Interviewer: What is the target, and where does the binder sit?

Designer: It is a haloacid dehalogenase from Burkholderia. The binder, a nanobody, covers a mostly helical site where acidic side chains surround nonpolar ones. Every structure and effect on binding described here is computed, not measured.

Interviewer: The target sequence is: MTNAHLLDMDAILSVPVFFDFLGDLDCDRALDSRDAEPFDAQWMASFDEVDGDPGTAVDRAAVSALREKAFKLAFGAAGNAGVAACVSDDIERIARSRLSGRTDGWPIHVLWHAYRSGRFPC

The starting nanobody, numbered sequentially rather than by an antibody scheme, is: EVQLVESGGGVVQPGGSLRLSCAASGFTFSNLNLYWYRQAAGIERELIASISPSGTTYYVDSVKGRFTISRDNSENTMYLQMNSLRAEDTGLYYCTAKLASRYYRRGGPIPYWGQGTLVTVSS

Predicted structure:
Amino acid sequence: MTNAHLLDMDAILSVPVFFDFLGDLDCDRALDSRDAEPFDAQWMASFDEVDGDPGTAVDRAAVSALREKAFKLAFGAAGNAGVAACVSDDIERIARSRLSGRTDGWPIHVLWHAYRSGRFPC
Amino acid sequence: EVQLVESGGGVVQPGGSLRLSCAASGFTFSNLNLYWYRQAAGIERELIASISPSGTTYYVDSVKGRFTISRDNSENTMYLQMNSLRAEDTGLYYCTAKLASRYYRRGGPIPYWGQGTLVTVSS
Repeated sequence: MTNAHLLDMDAILSVPVFFDFLGDLDCDRALDSRDAEPFDAQWMASFDEVDGDPGTAVDRAAVSALREKAFKLAFGAAGNAGVAACVSDDIERIARSRLSGRTDGWPIHVLWHAYRSGRFPC
Repeated sequence: EVQLVESGGGVVQPGGSLRLSCAASGFTFSNLNLYWYRQAAGIERELIASISPSGTTYYVDSVKGRFTISRDNSENTMYLQMNSLRAEDTGLYYCTAKLASRYYRRGGPIPYWGQGTLVTVSS
């Protein structure tokens, strides 16, 4: 039985215009900004927040499906594989944070908030 | 197989110097963002320095002017030169590596962590 938080994310990501903001992105500049501090260290720290529990097989499959959806949609919008890969990683981090019950962590109030606001996190 | 092996830790008096090394294998080293993290007893790990593939560096304020990060791509090795050491620099120093975002093709880069090398600054 798929977790309700993951179903909610899937519905939101499936809105056709959700990633349209990526179409205006300067992809090279955005990718350079992701590797700059403080964002880079904050993103890396998010692995420690969520990496302890792999979840159920159903949850792992749902996270994998969200990653693939996010990659495909972001690639279609941005035309850039690096950006699409970053988006798919962010979506995984957000999904795993929600599964662990950490709804107030960095992945939620920085990454998810940025996407919900039409901004590429960097 | 990716490996990061730190060395160069030890015991030093305040005001002294140490040079840490991090040898990397199993990657294209020149494509990595490289980092030094420090963990003091009872405290979470903190980033203290980083260096990008292009050589762009970052330092946390508490080590600026005292620590220098560098990389030698021909030797697949990153260094941390630590000068004017203080008691508060005592801790476990971790080498960390992550593929830089522009080299990403599919799936997320996983940060890799070394086991750490201990630095003790004792008066």

Each mutant is built from and compared with the best design so far, the incumbent. What about S50H with Y58V, in CDR2?

Designer: Binder S50 grazes target E37, and Y58 rests against it. The mutant ranks worse. It has no reliable placement on the target, and neither change can be blamed separately.

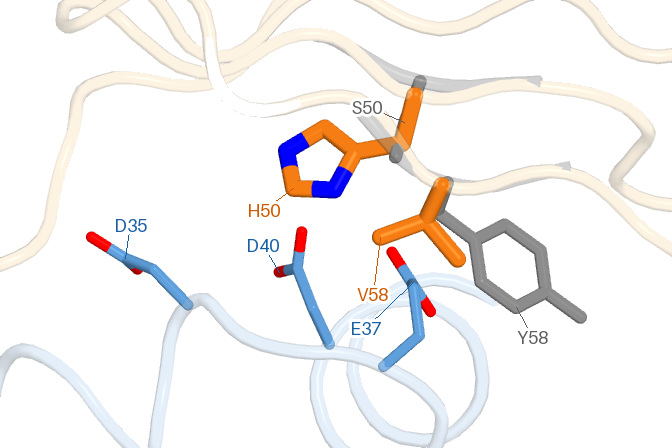
S50H and Y58V are overlaid on the earlier pose near target D35, E37 and D40, with old side chains gray, new ones orange and target residues blue. Here and below, any dashes link polar atoms that lie close in one sampled model; the text goes by what most predictions agree on, which may be fewer bonds.

Interviewer: And Y104R, in CDR3?

Designer: The tyrosine lies against target A85 and C86. Predicted affinity increases, making this the incumbent. Arginine keeps the A85 contact and adds a salt bridge to target D89, so complementary charge probably helps.

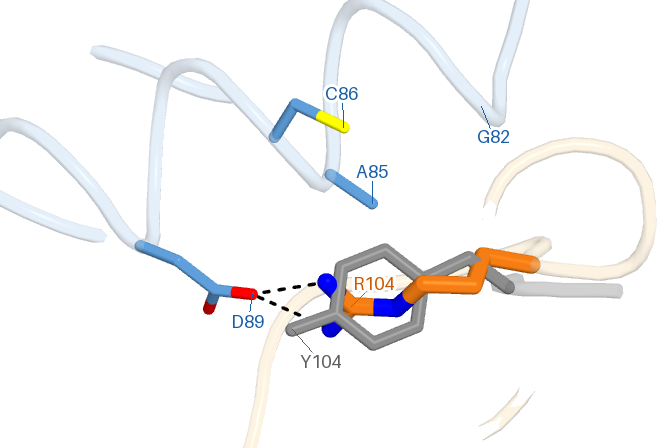
Y104R is shown with target G82, A85, C86 and D89.

Interviewer: What does S101H do in that loop?

Designer: Serine touches target L31 and hydrogen-bonds to target D35 through both backbone and side chain. The change is computed to be strongly unfavorable. No dependable pose emerges; perhaps the ring cannot fit where the small hydroxyl does.

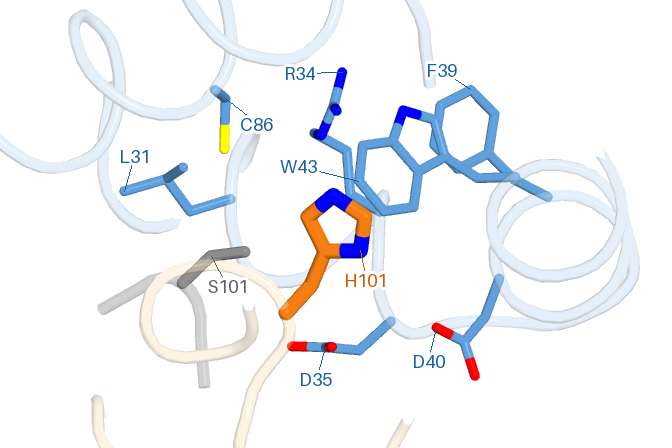
S101H is shown with target L31, R34, D35, D40 and W43.

Interviewer: How about R104G?

Designer: The arginine contacts target A85 and pairs with D89. This mutant is predicted to bind more weakly. Glycine only brushes D89, the pose moves, and binder G108 loses its backbone bond to that aspartate. The missing salt bridge is a likely cause.

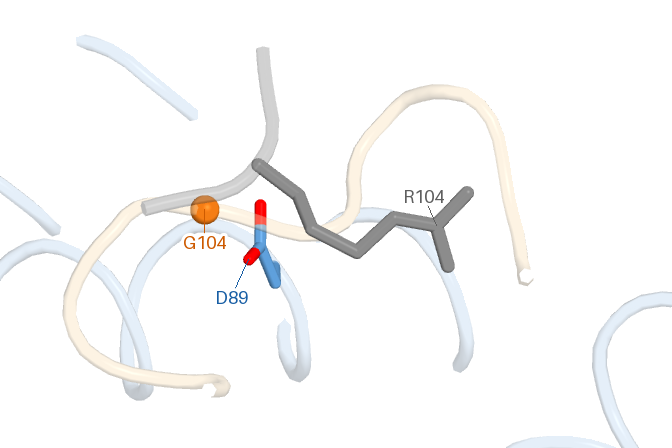
R104G is shown near target D89, with the old binder overlaid on the new pose.

Interviewer: And P111I, further along CDR3?

Designer: Proline sits on target M44 and F47. The mutant ranks better and becomes the incumbent. Isoleucine touches the same residues, and its branched hydrocarbon may fit them more closely. Elsewhere, binder Y37 gains a hydrogen bond to the backbone of target M44, and binder Y58 reaches target A41.

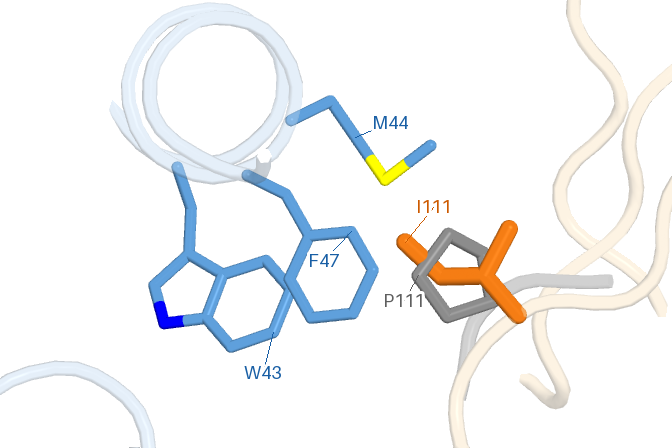
P111I is shown with target W43, M44 and F47.

Interviewer: What happens with L32F, in CDR1?

Designer: This leucine makes no lasting contact with the target. Predicted affinity decreases sharply. Phenylalanine makes none either, but the binder shifts and its R106 loses a salt bridge to target E68. The larger ring may act indirectly, by disturbing loop packing.

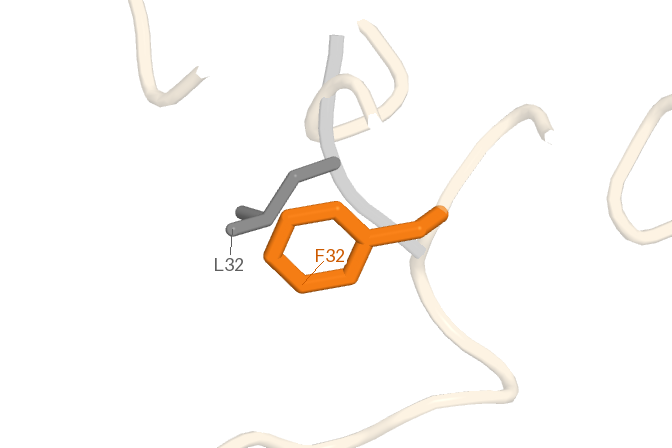
L32F is shown with no target residue near enough to draw.

Interviewer: What about R104Y, now that I111 is present?

Designer: Arginine touches target A85 and pairs with D89, close to the target's positive R67. The mutant ranks far worse. Tyrosine touches A85 and hydrogen-bonds to D89, but binder R106 loses its bridge to target E68. A neutral hydrogen bond seems a poor substitute for the charge pair.

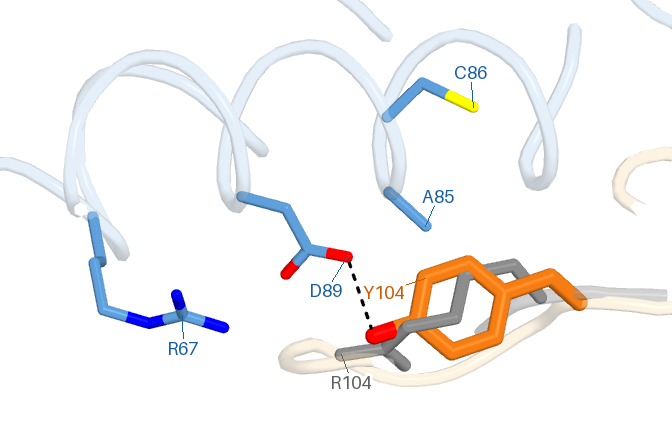
R104Y is shown with target R67, A85, C86 and D89.

Interviewer: And A100H, in CDR3?

Designer: Alanine just skims target D35. The change is computed to be unfavorable. Histidine hydrogen-bonds to target D32 and D35, while binder P109 replaces I110 against target W43 and D89. That rearrangement may cost more than the new bonds return.

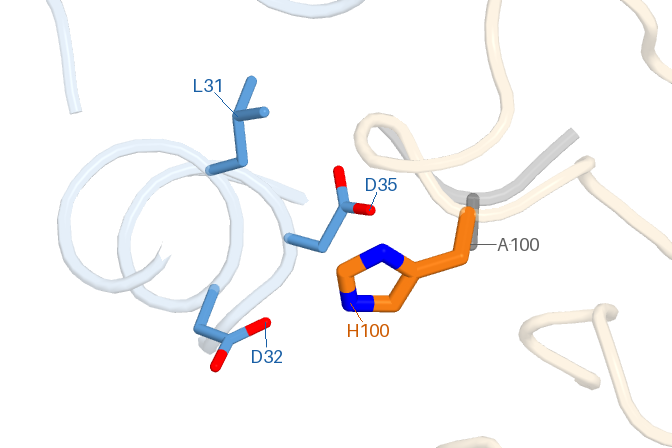
A100H is shown with target L31, D32 and D35.

Interviewer: How does Y58K fare?

Designer: The tyrosine rests on target E37 and A41. By the model, this mutant is much less likely to bind. It finds no trustworthy pose, suggesting that a positive charge near E37 cannot replace the ring's packing.

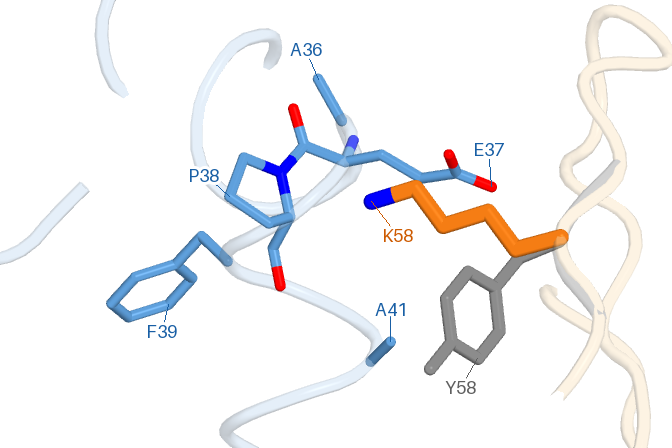
Y58K is overlaid on the earlier pose near target A36, E37, P38, F39 and A41.

Interviewer: And Y58R?

Designer: It replaces the same ring on target E37 and A41, and is predicted to bind far more weakly. Arginine holds no stable contact, the binder moves, and its R102 and R106 lose salt bridges to target D28 and E68. The tyrosine may help set the binder's orientation.

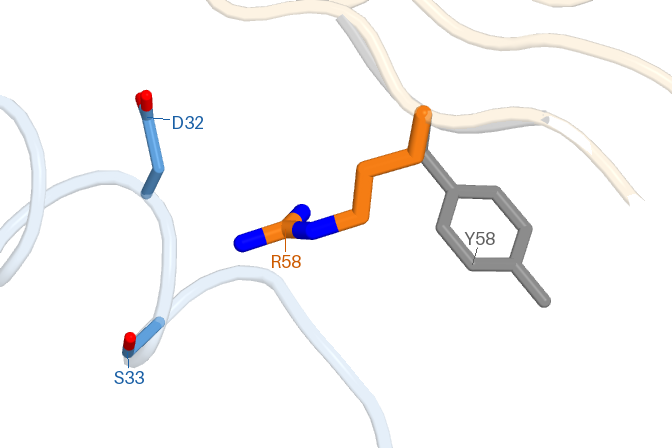
Y58R is shown near target D32 and S33, with the old binder overlaid on the new pose.

Interviewer: What about Y58H?

Designer: Here a smaller ring replaces the tyrosine lying on target E37 and A41. The mutant ranks far worse. Its placement is too uncertain to read contacts from, but aromatic character alone appears insufficient.

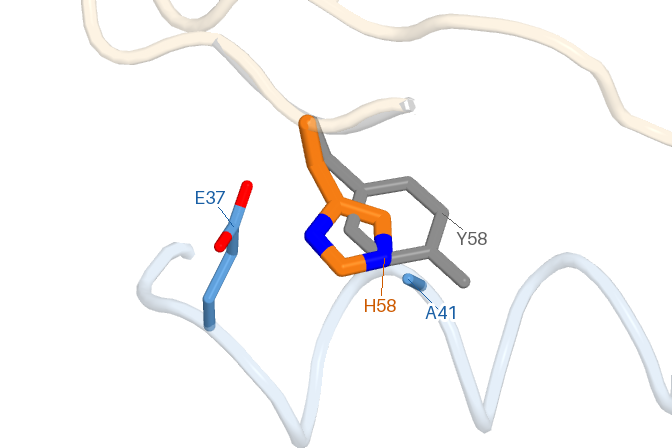
Y58H is overlaid on the earlier pose near target E37 and A41.

Interviewer: What comes of L32F together with S52L, in CDR2?

Designer: Neither original residue consistently touches the target. The mutant is predicted to bind more tightly, and both changes pass into the incumbent. F32 stays off the target and L52 only grazes target D35, but the backbones of binder R104 and G107 gain hydrogen bonds to target G82 and R67. Since L32F alone ranks far worse, S52L makes the difference in that background, perhaps through loop packing. Its own contacts do not explain this, and its effect without F32 is unknown.

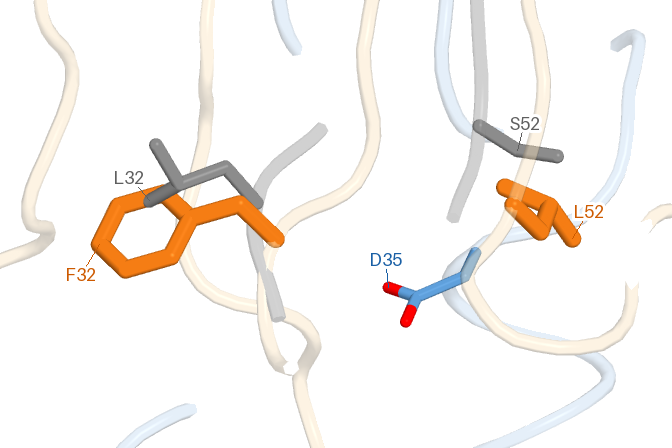
S52L and L32F are shown with target D35.

Interviewer: And S101K with R104L?

Designer: The serine engages target L31 and D35; the arginine, target G82, A85 and D89. Predicted affinity decreases steeply. Lysine forms salt bridges to target D35 and D40, but leucine scarcely reaches the target, and binder R106 lets go of target E68 and F71. Those losses may outweigh the new bridges, though the two changes cannot be separated.

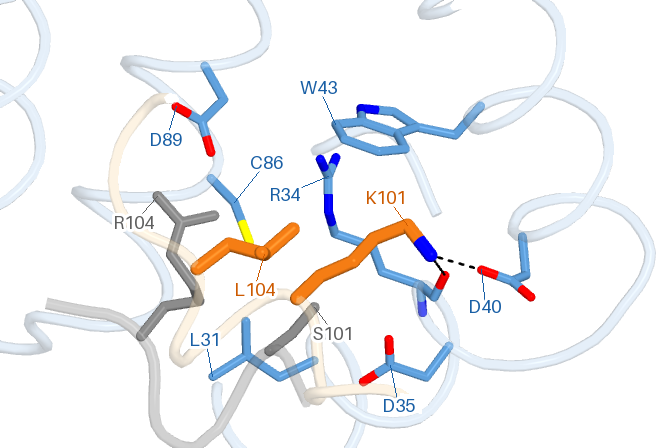
S101K and R104L are shown with target R34, D35, D40, W43 and D89.

Interviewer: What does R104Y do in this incumbent?

Designer: Arginine again contacts target G82, A85 and D89. The mutant ranks worse. Tyrosine lies on target A85 and C86 with no charge to offer D89, and binder R106 loses target E68 and F71. R104 probably also helps position its loop.

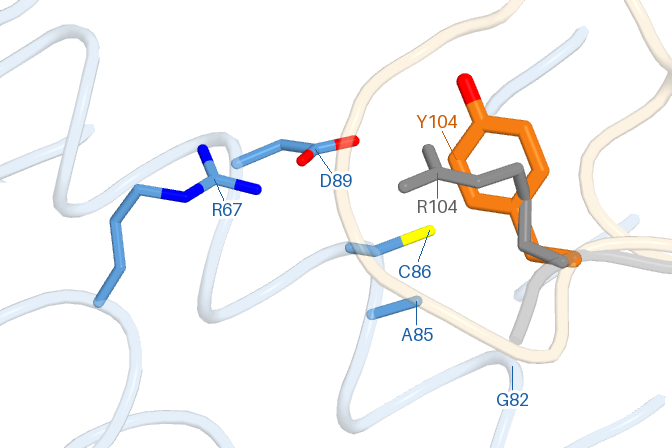
R104Y is shown with target R67, G82, A85, C86 and D89.

Interviewer: How about G108S, in CDR3?

Designer: Glycine lightly touches target R67 and D89. Predicted affinity is essentially unchanged, so the incumbent stays. Serine makes the same glancing contacts, and its hydroxyl apparently adds little.

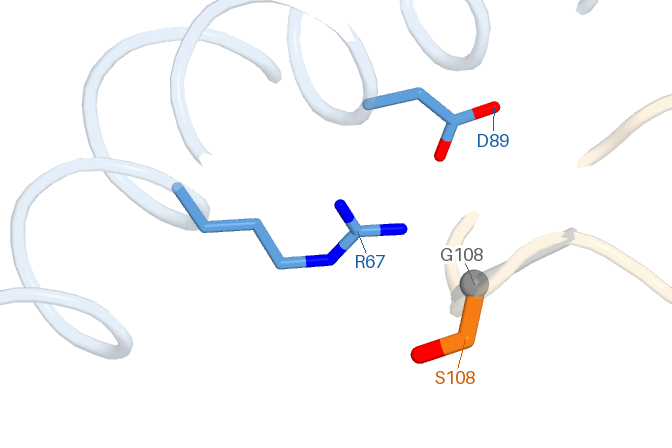
G108S is shown with target R67 and D89.

Interviewer: And N33R, in CDR1?

Designer: Asparagine lies against target D35 and hydrogen-bonds to it. The change is computed to be unfavorable. Arginine makes salt bridges to target D35 and D40, yet binder R104 loses its bond to target G82, and binder P109 leaves target W43. Accommodating the longer side chain may displace CDR3.

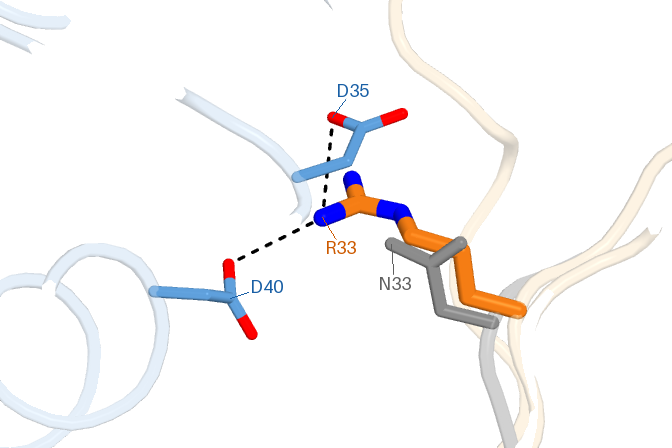
N33R is shown with target D35 and D40.

Interviewer: Which design ranks best overall?

Designer: The one carrying L32F, S52L, Y104R and P111I. It ranks far better than the start, and its interface is predicted with confidence.

Its sequence is: EVQLVESGGGVVQPGGSLRLSCAASGFTFSNFNLYWYRQAAGIERELIASILPSGTTYYVDSVKGRFTISRDNSENTMYLQMNSLRAEDTGLYYCTAKLASRYRRRGGPIIYWGQGTLVTVSS

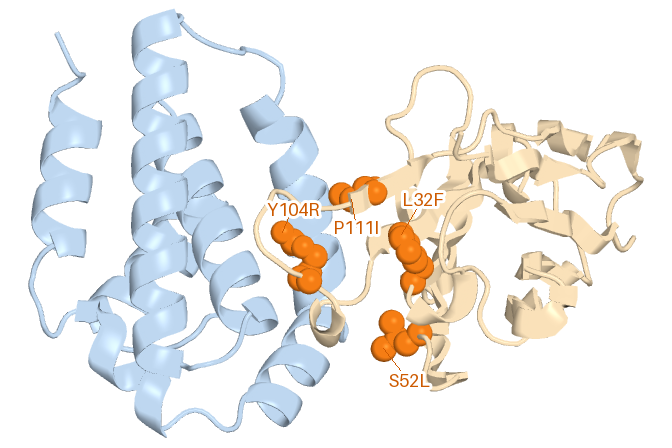
The final complex shows the target in pale blue, the binder in pale orange and side chains that differ from the start as orange spheres.

Interviewer: So what does this target want from a binder?

Designer: The predictions favor positive charges at particular places, most clearly arginine at binder position 104, facing target D89. Binder K98, R102 and R106 also form salt bridges, respectively with target D40, with D28 and D32, and with E68, although no mutant varies them.

Around target D35, they favor compact hydrogen-bonding side chains, the binder's N33 and S101. For packing, they favor tyrosine at binder 58 against target E37, and isoleucine at 111 against target M44 and F47. Phenylalanine at binder 32 is favored only alongside leucine at 52.

They argue against replacing binder Y58, removing the charge at 104, or enlarging 33, 100 or 101. Even on this acidic surface, a new salt bridge or hydrogen bond can come with lower predicted affinity when contacts elsewhere are lost.